# Designing a minibinder against the cell wall protein PhiA

The binder covers a surface of PhiA, a cell wall protein from Hypocreales fungi, where strands bearing valine and leucine side chains meet loops rich in aspartate and glutamate.

Target sequence: MKFSAAVSSIFLAGSAIAVPTTVQTDKPQTFDVVAVKPSSPIQDFAVGAASRGLLLDLANQNATCEGENDQATFFIEGSKLFLYSDDKPQQIFVDRSGMGQGITGYVDEGSGFPRNSELEGWAINASGDLTFAGNDFLACPGSIEGAWRIWADAGVLQPGGSQGCVSFVAHTLPNDEPVSCHYS

Starting binder, a helical design of 71 residues: NRLLDELARLARNRREYRRGVDRILDEAARRFPRDPDIRERLRRFRNRRDRFNSRASFRPFIRIMRWIIRQ

Predicted structure:
Amino acid sequence: MKFSAAVSSIFLAGSAIAVPTTVQTDKPQTFDVVAVKPSSPIQDFAVGAASRGLLLDLANQNATCEGENDQATFFIEGSKLFLYSDDKPQQIFVDRSGMGQGITGYVDEGSGFPRNSELEGWAINASGDLTFAGNDFLACPGSIEGAWRIWADAGVLQPGGSQGCVSFVAHTLPNDEPVSCHYS
Amino acid sequence: NRLLDELARLARNRREYRRGVDRILDEAARRFPRDPDIRERLRRFRNRRDRFNSRASFRPFIRIMRWIIRQ
């Protein structure tokens, strides 16, 4: 088997050949996310997905998976963010309008998006951190089973009438053995 | 690695997961005896160790611990 793009020397040598290191068709580069905010109550919390939202320290996702999985796994395609599935990935949206205040959620493939949804602007930066529109995120306590709800930055310190929200860096952990799930 | 292989063997019941969590946290604590931030993070994991009582919940714990130890 001979792949011109499957050269480990490109990963190691950083050769002058401008060949993308991503696998274009077979496997997305999947990752999990952990919250980084030193000395905060959310430090080291895993990101999960349930009830159409993203949450930190969620006890049960109640997702339908092809294996055992109790946190969310993501991939980026272009500048769009998805929950990993081998069939119909659910897409992440953000609403930074005055009504949305940075609310972040997901929809099933083909179901459409809420009004004022932004879909593009997701990136992993040079430090390996997930950002939306170049910004970090907020986590607000007191959600499902005591988990913290994740909001994108929309210039609102306490979105959704929340109290005790904490900013955090969404650090990515590569996951080359992702579990296919449909999140609740 | 040998720790992950051993933990895979322990992935058969809740008591073995709890012992695996405690063992990993003890090992990490020994490696970082004078880092108060890391030691507080380990304490918080220990307070929540019953959250890591299945293969599905234990896998995130291991991945996060490997990341912390490699810092």

The target's strands contribute D32, V34, V36, H171 and L173, while its loops supply the acidic D44, D57, E68, D70, D176 and E177. All structures and binding outcomes here are computed, and none has been tested by experiment.

Each trial makes swaps in the running best, which at first is the starting binder.

## Trial 1: A56Q and W67I

Are A56Q and W67I predicted to let the binder engage the target more strongly?

Result: No, far less strongly in the prediction, so the starting binder stays. In its fourth helix, A56 rests against target E68 and N69, while W67 covers target V34, V36, H171 and L173 and hydrogen-bonds to H171. The variant cannot be placed reliably on the target, so its contacts are unknown and neither swap can be blamed alone.

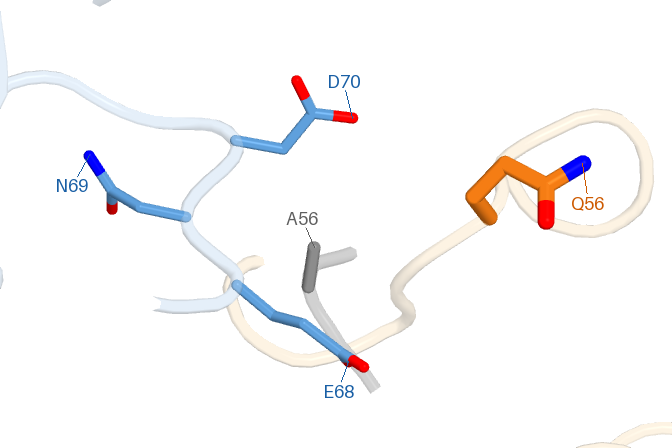
A56Q overlaid on the earlier pose near target E68, N69 and D70, with the old side chain gray, the new one orange and target residues blue. Throughout, dashed lines are the polar contacts of just the one model drawn; the text goes by what most predictions agree on, which may be fewer bonds.

## Trial 2: R41D and I68L

Claim: the R41D, I68L variant is a better predicted binder than the running best. Agree or disagree?

Result: Disagree; it is predicted to bind far worse and is dropped. Binder R41, in the third helix, forms a salt bridge with target D44, which binder I68 also touches. No dependable pose emerges for the variant. Aspartate plausibly turns attraction to D44 into repulsion, though leucine's different shape may contribute.

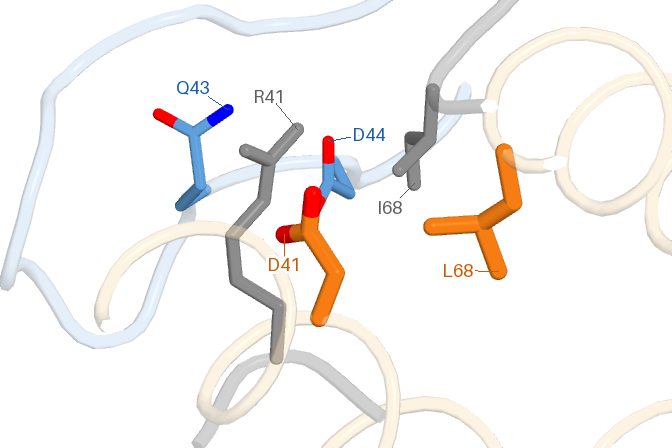
R41D and I68L overlaid on the earlier pose beside target Q43 and D44.

## Trial 3: F45V and R59L

What do F45V and R59L do to predicted affinity for the target?

Result: They sharply reduce predicted affinity, and neither is kept. Binder F45 lies against target D44, and binder R59 hydrogen-bonds to the backbone of target E177. Valine is smaller than phenylalanine, and a leucine side chain cannot donate that bond. Either change could matter, but the variant's placement is too uncertain to tell.

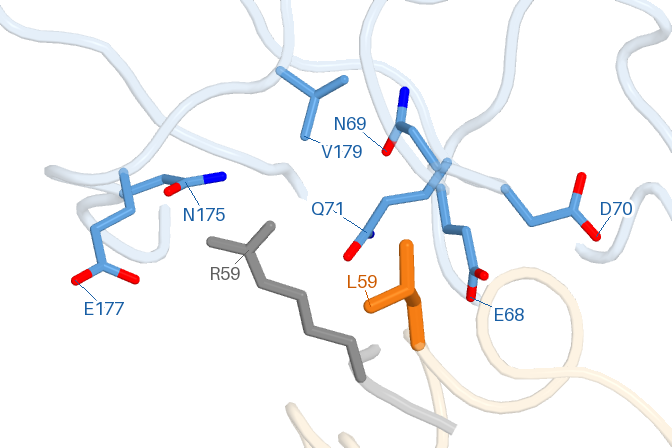
R59L overlaid on the earlier pose near target N175, E177 and V179.

## Trial 4: A56Q and P60L

Statement: A56Q and P60L would impair modelled recognition of the target. True?

Result: Not true; modelled recognition improves, and this variant becomes the running best. Binder A56 makes a backbone hydrogen bond to target E68, whereas Q56 makes one to target Q71, bonds to the backbone of E177 and touches V179. Binder L60 keeps proline's contact with target Q71 and also reaches D32. Glutamine's reach may help, as may removing a proline from the fourth helix, but their effects cannot be separated.

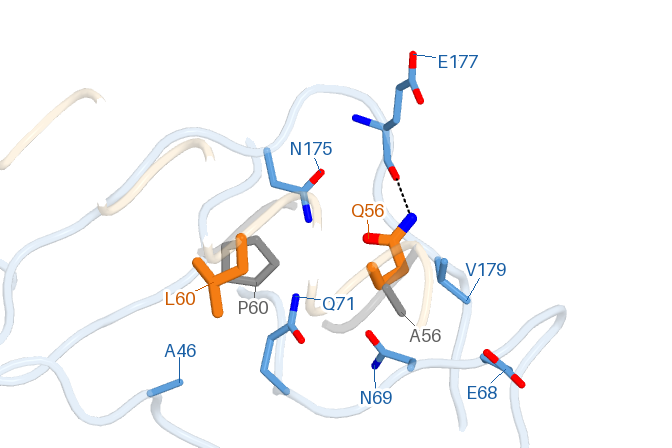
A56Q and P60L, with the earlier binder overlaid on the variant's pose, near target E68, Q71, E177 and V179.

## Trial 5: S54R and I68K

Evaluate S54R with I68K: a better, worse or equivalent binder in the model?

Result: A far worse predicted binder, so the running best stands. In a binder loop, S54 touches target E68 and hydrogen-bonds to D70, while R54 forms a salt bridge with D70. Binder K68, like the isoleucine it replaces, only grazes the target. Meanwhile binder R41, R44 and F45 lose packing against target Q43, P41 and D44, which may outweigh the new charge pairing.

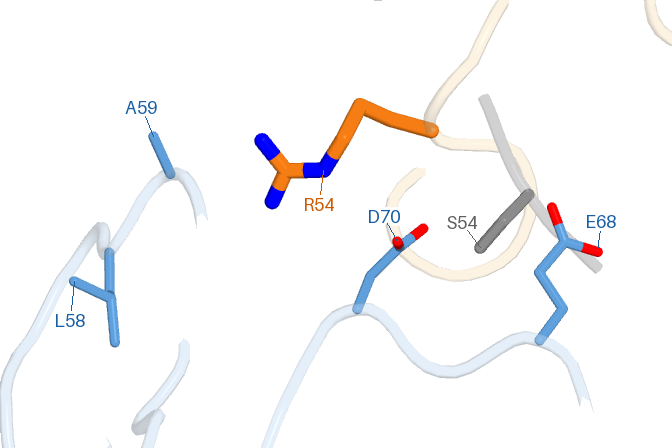
S54R with target L58, A59, E68 and D70.

## Trial 6: R44Y and W67D

Going by the predictions, should I prioritize R44Y with W67D when choosing binders to make?

Result: No, deprioritize it; predicted binding falls steeply, and the swaps are dropped. Binder R44 bonds to the backbone of target P41 and Q43, whereas Y44 meets target F45 and D57. Binder D67 holds none of tryptophan's contacts with the strands. A charged aspartate probably suits that largely nonpolar patch poorly, although the tyrosine may share responsibility.

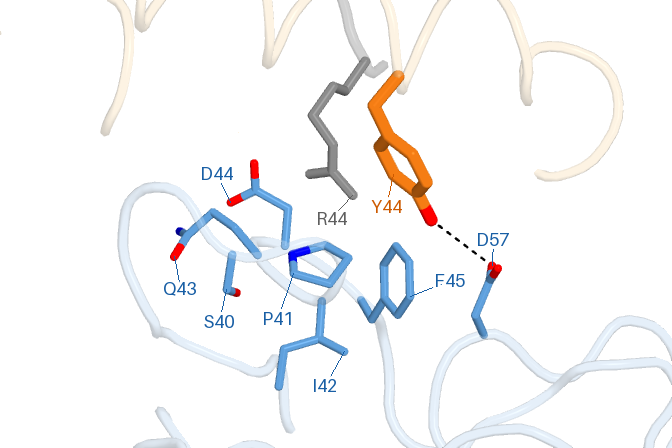
R44Y with target P41, Q43, F45 and D57.

## Trial 7: F45L and S54N

Will F45L and S54N let the binder engage the target more strongly in the model?

Result: Yes, it is predicted to engage more strongly, and both swaps join A56Q and P60L in the running best. Binder L45 only brushes target D44, where phenylalanine packs, and N54 keeps serine's contacts with target E68 and D70. These local contacts do not explain the gain. It may come from binder R59, which now hydrogen-bonds to target N175, pairs with D176 and rests on E177.

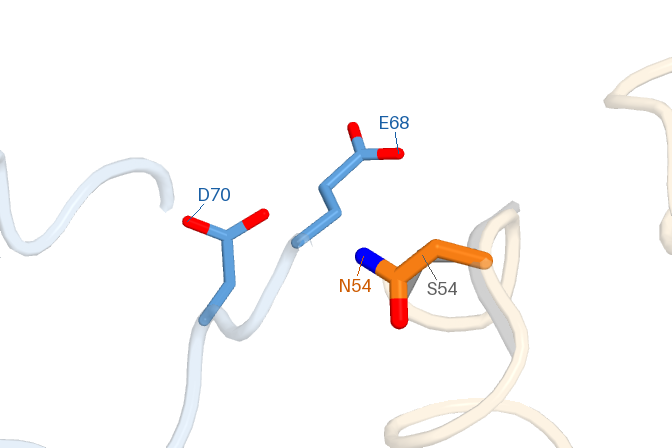
S54N with target E68 and D70.

## Trial 8: R44K and I64M

Claim: the R44K, I64M variant is expected to bind better than the running best. Agree or disagree?

Result: Disagree; expected binding is about equal, so nothing is carried forward. Binder K44 loses arginine's hydrogen bond to the backbone of target S40. Binder M64 keeps isoleucine's contact with target V34 and extends to D44 and L173. A small loss and gain may cancel, or both changes may matter little.

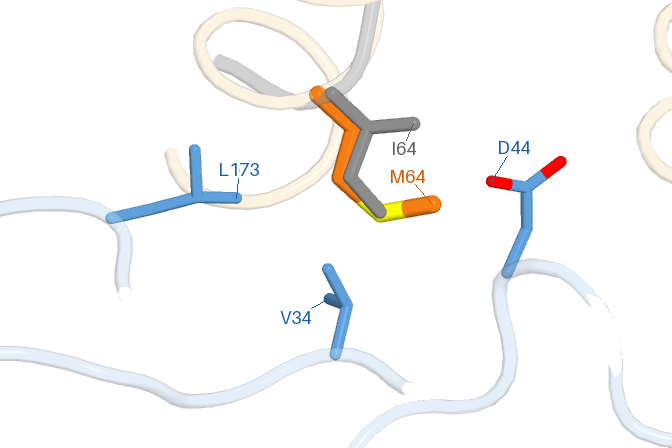
I64M with target V34, D44 and L173.

## Trial 9: S57G and W67V

A basic question: what do S57G and W67V do to computed affinity?

Result: They leave computed affinity about the same, and the running best stays. Binder position 57 lies just within reach of target Q71 as either serine or glycine. V67 gives up tryptophan's broad packing and hydrogen bond, only skimming target H171 and L173. Tryptophan may be less essential than it looks, or new contacts, such as binder Q56 with target N69, may compensate.

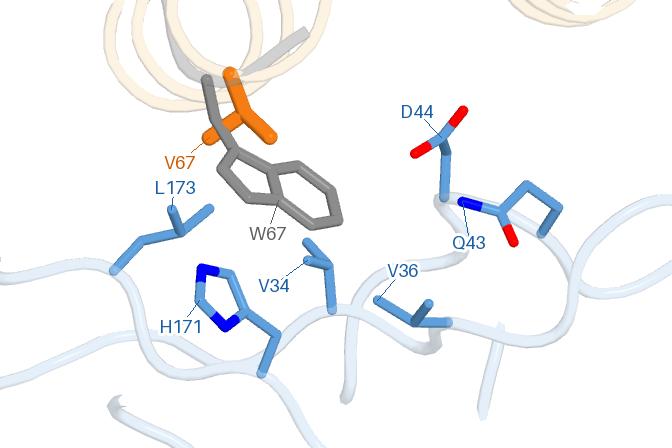
W67V with target V34, V36, H171 and L173.

## Trial 10: R51K and S57Y

Statement: R51K and S57Y would impair predicted recognition of the target. True?

Result: True; predicted recognition is severely impaired, and both swaps are discarded. Binder R51, in the third helix, forms a salt bridge with target D57 and touches A59, while binder S57 has little contact. The model finds no trustworthy pose for the variant. Lysine keeps the charge but may miss arginine's bonding geometry, or the bulky tyrosine may crowd the interface.

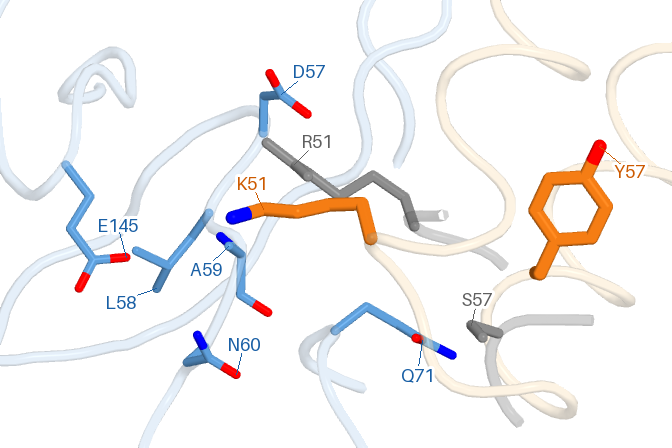
R51K and S57Y overlaid on the earlier pose near target D57, A59 and Q71.

## Trial 11: S57G and W67I

Evaluate S57G with W67I: is the binder predicted to be better, worse or equivalent?

Result: About equivalent in the prediction, so the running best is unchanged. Binder G57, like serine, hardly meets target Q71, and I67 retains only a light touch on target H171 and L173. This variant contains both Q56 and I67, the pair that fares so poorly in trial 1, which suggests that their effect depends on the surrounding sequence.

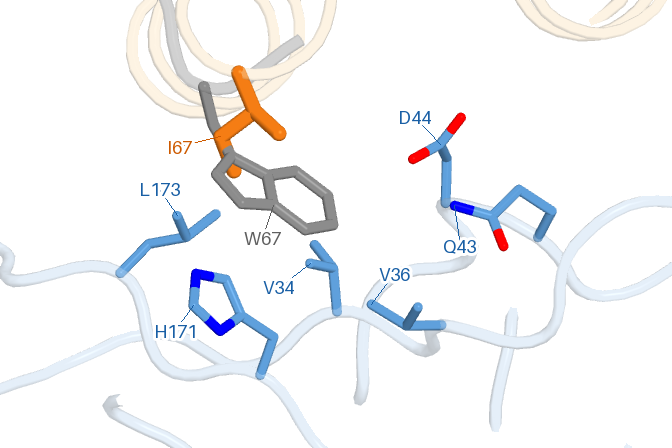
W67I with target V34, V36, H171 and L173.

## Trial 12: Q56G and L60R

On predicted binding, should I prioritize making the Q56G, L60R variant?

Result: No, deprioritize it; predicted binding falls, and the running best holds. Binder G56 loses glutamine's contacts with target Q71 and V179. Binder R60 still touches target Q71 and adds a salt bridge to D70, but its neighbour R59 lets go of target N175, D176 and E177. Losing hold of that loop may cost more than the bridge supplies, and glycine may also loosen the helix.

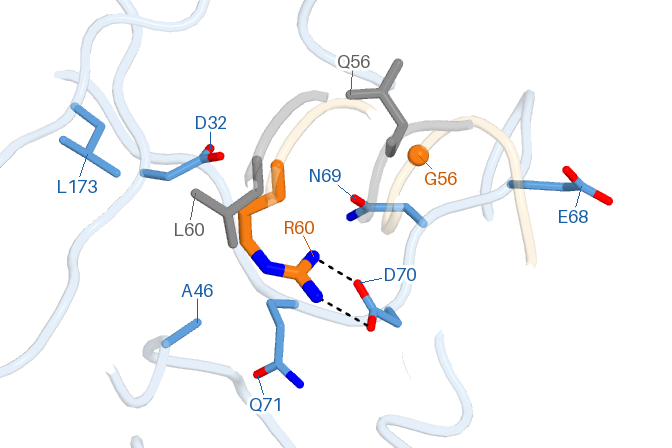
Q56G and L60R with target A46, E68, D70 and Q71.

## Trial 13: R55Q and I68Q

Are R55Q and I68Q expected to let the binder engage the target more strongly?

Result: No, it is expected to engage far less strongly, and neither swap is kept. In the binder's fourth helix, R55 forms a salt bridge with target E177 and I68 lightly touches target D44. Neither glutamine makes a lasting contact, and binder R59 loses its bonds to target N175 and D176. Reduced charge pairing with this acidic loop is a plausible cause, though I68Q may contribute.

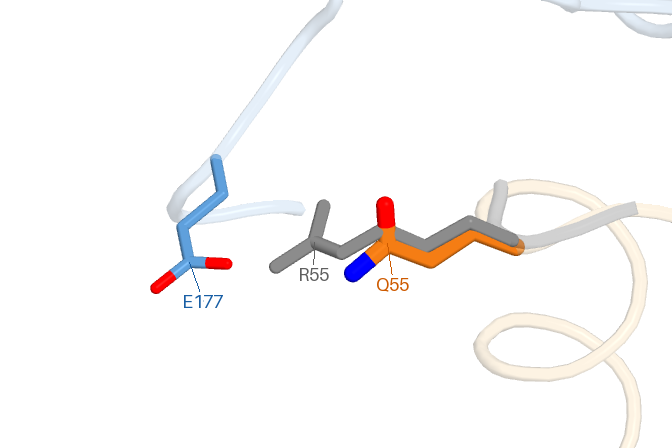
R55Q with target E177.

## Trial 14: L60R and I64Y

Claim: the L60R, I64Y variant is a better modelled binder than the running best. Agree or disagree?

Result: Disagree; modelled binding is far worse, and the variant is set aside. Both positions keep their old contacts, while binder R60 adds a salt bridge to target D32 and Y64 hydrogen-bonds to target Q43 and D44. However, binder Q56 loses its bond to target Q71, and R59 releases target N175 and D176. As in trial 12, local gains seem to come at the expense of neighbouring contacts.

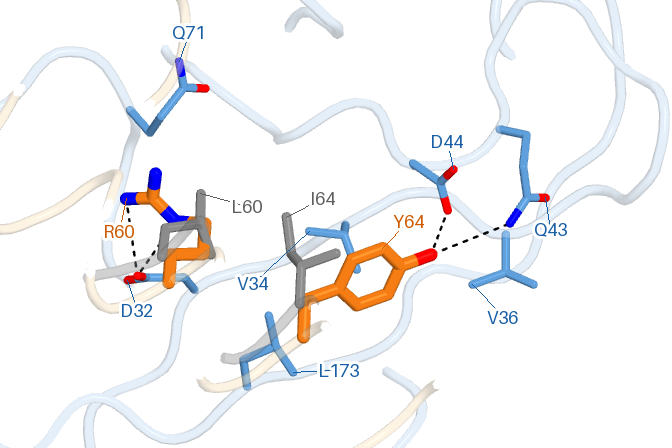
L60R and I64Y with target D32, V34, Q43, D44 and Q71.

## Trial 15: R41L and R48Y

What do R41L and R48Y do to expected affinity for the target?

Result: They greatly reduce expected affinity and are not carried forward. Binder R41 pairs with target D44, while binder R48 pairs with target D57 and lies against target F45. The variant has no reliable placement. Neither leucine nor tyrosine can form a salt bridge, so the third helix probably loses important anchoring.

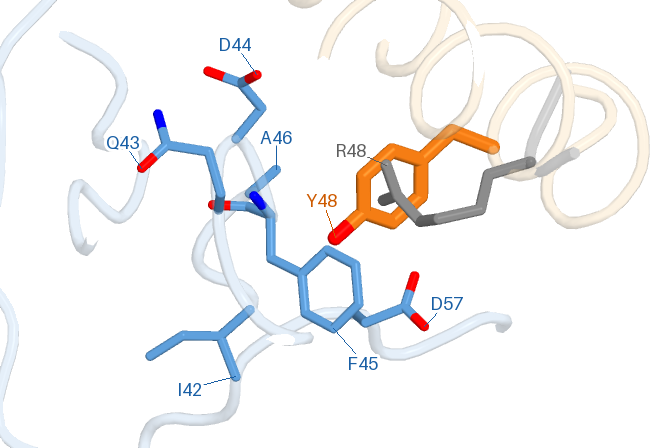
R48Y overlaid on the earlier pose near target D44, F45 and D57.

## What PhiA wants from a binder

The best design overall carries F45L, S54N, A56Q and P60L. It is predicted to bind better than the start, with a confidently modelled interface.

Final sequence: NRLLDELARLARNRREYRRGVDRILDEAARRFPRDPDIRERLRRLRNRRDRFNNRQSFRLFIRIMRWIIRQ

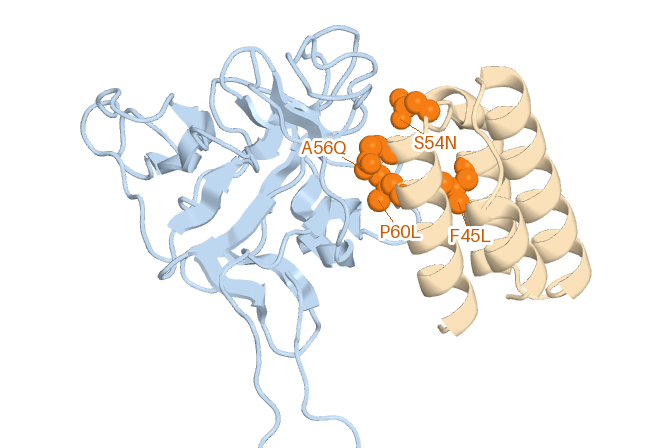
The whole final complex, with the target pale blue, the binder pale orange and side chains that differ from the start as orange spheres.

The predictions favor arginines facing the target's acidic residues: binder R41 at target D44, R48 and R51 at target D57, R55 at target E177 and R59 at target D176. Binder R14 and R63 also pair with target E68 and D32, though neither is varied. Because the swaps come in pairs, preferences at single positions remain inferences.

Alongside these charges, the predictions favor binder Q56 with L60 near target Q71, and binder L45 with the neutral, polar N54. Over the target's strands they favor nonpolar side chains: isoleucine or methionine at binder position 64, and tryptophan at 67, where valine or isoleucine does about as well alongside G57 in the final design.

The predictions argue against replacing the arginines at binder positions 41, 48, 51, 55 and 59. They also disfavor variants with arginine at 54 or 60, glycine at 56, tyrosine at 44, 57 or 64, aspartate at 67, or any tested replacement of I68. An added salt bridge does not ensure better predicted binding, especially when the binder loses its hold on the target's N175 to E177 loop.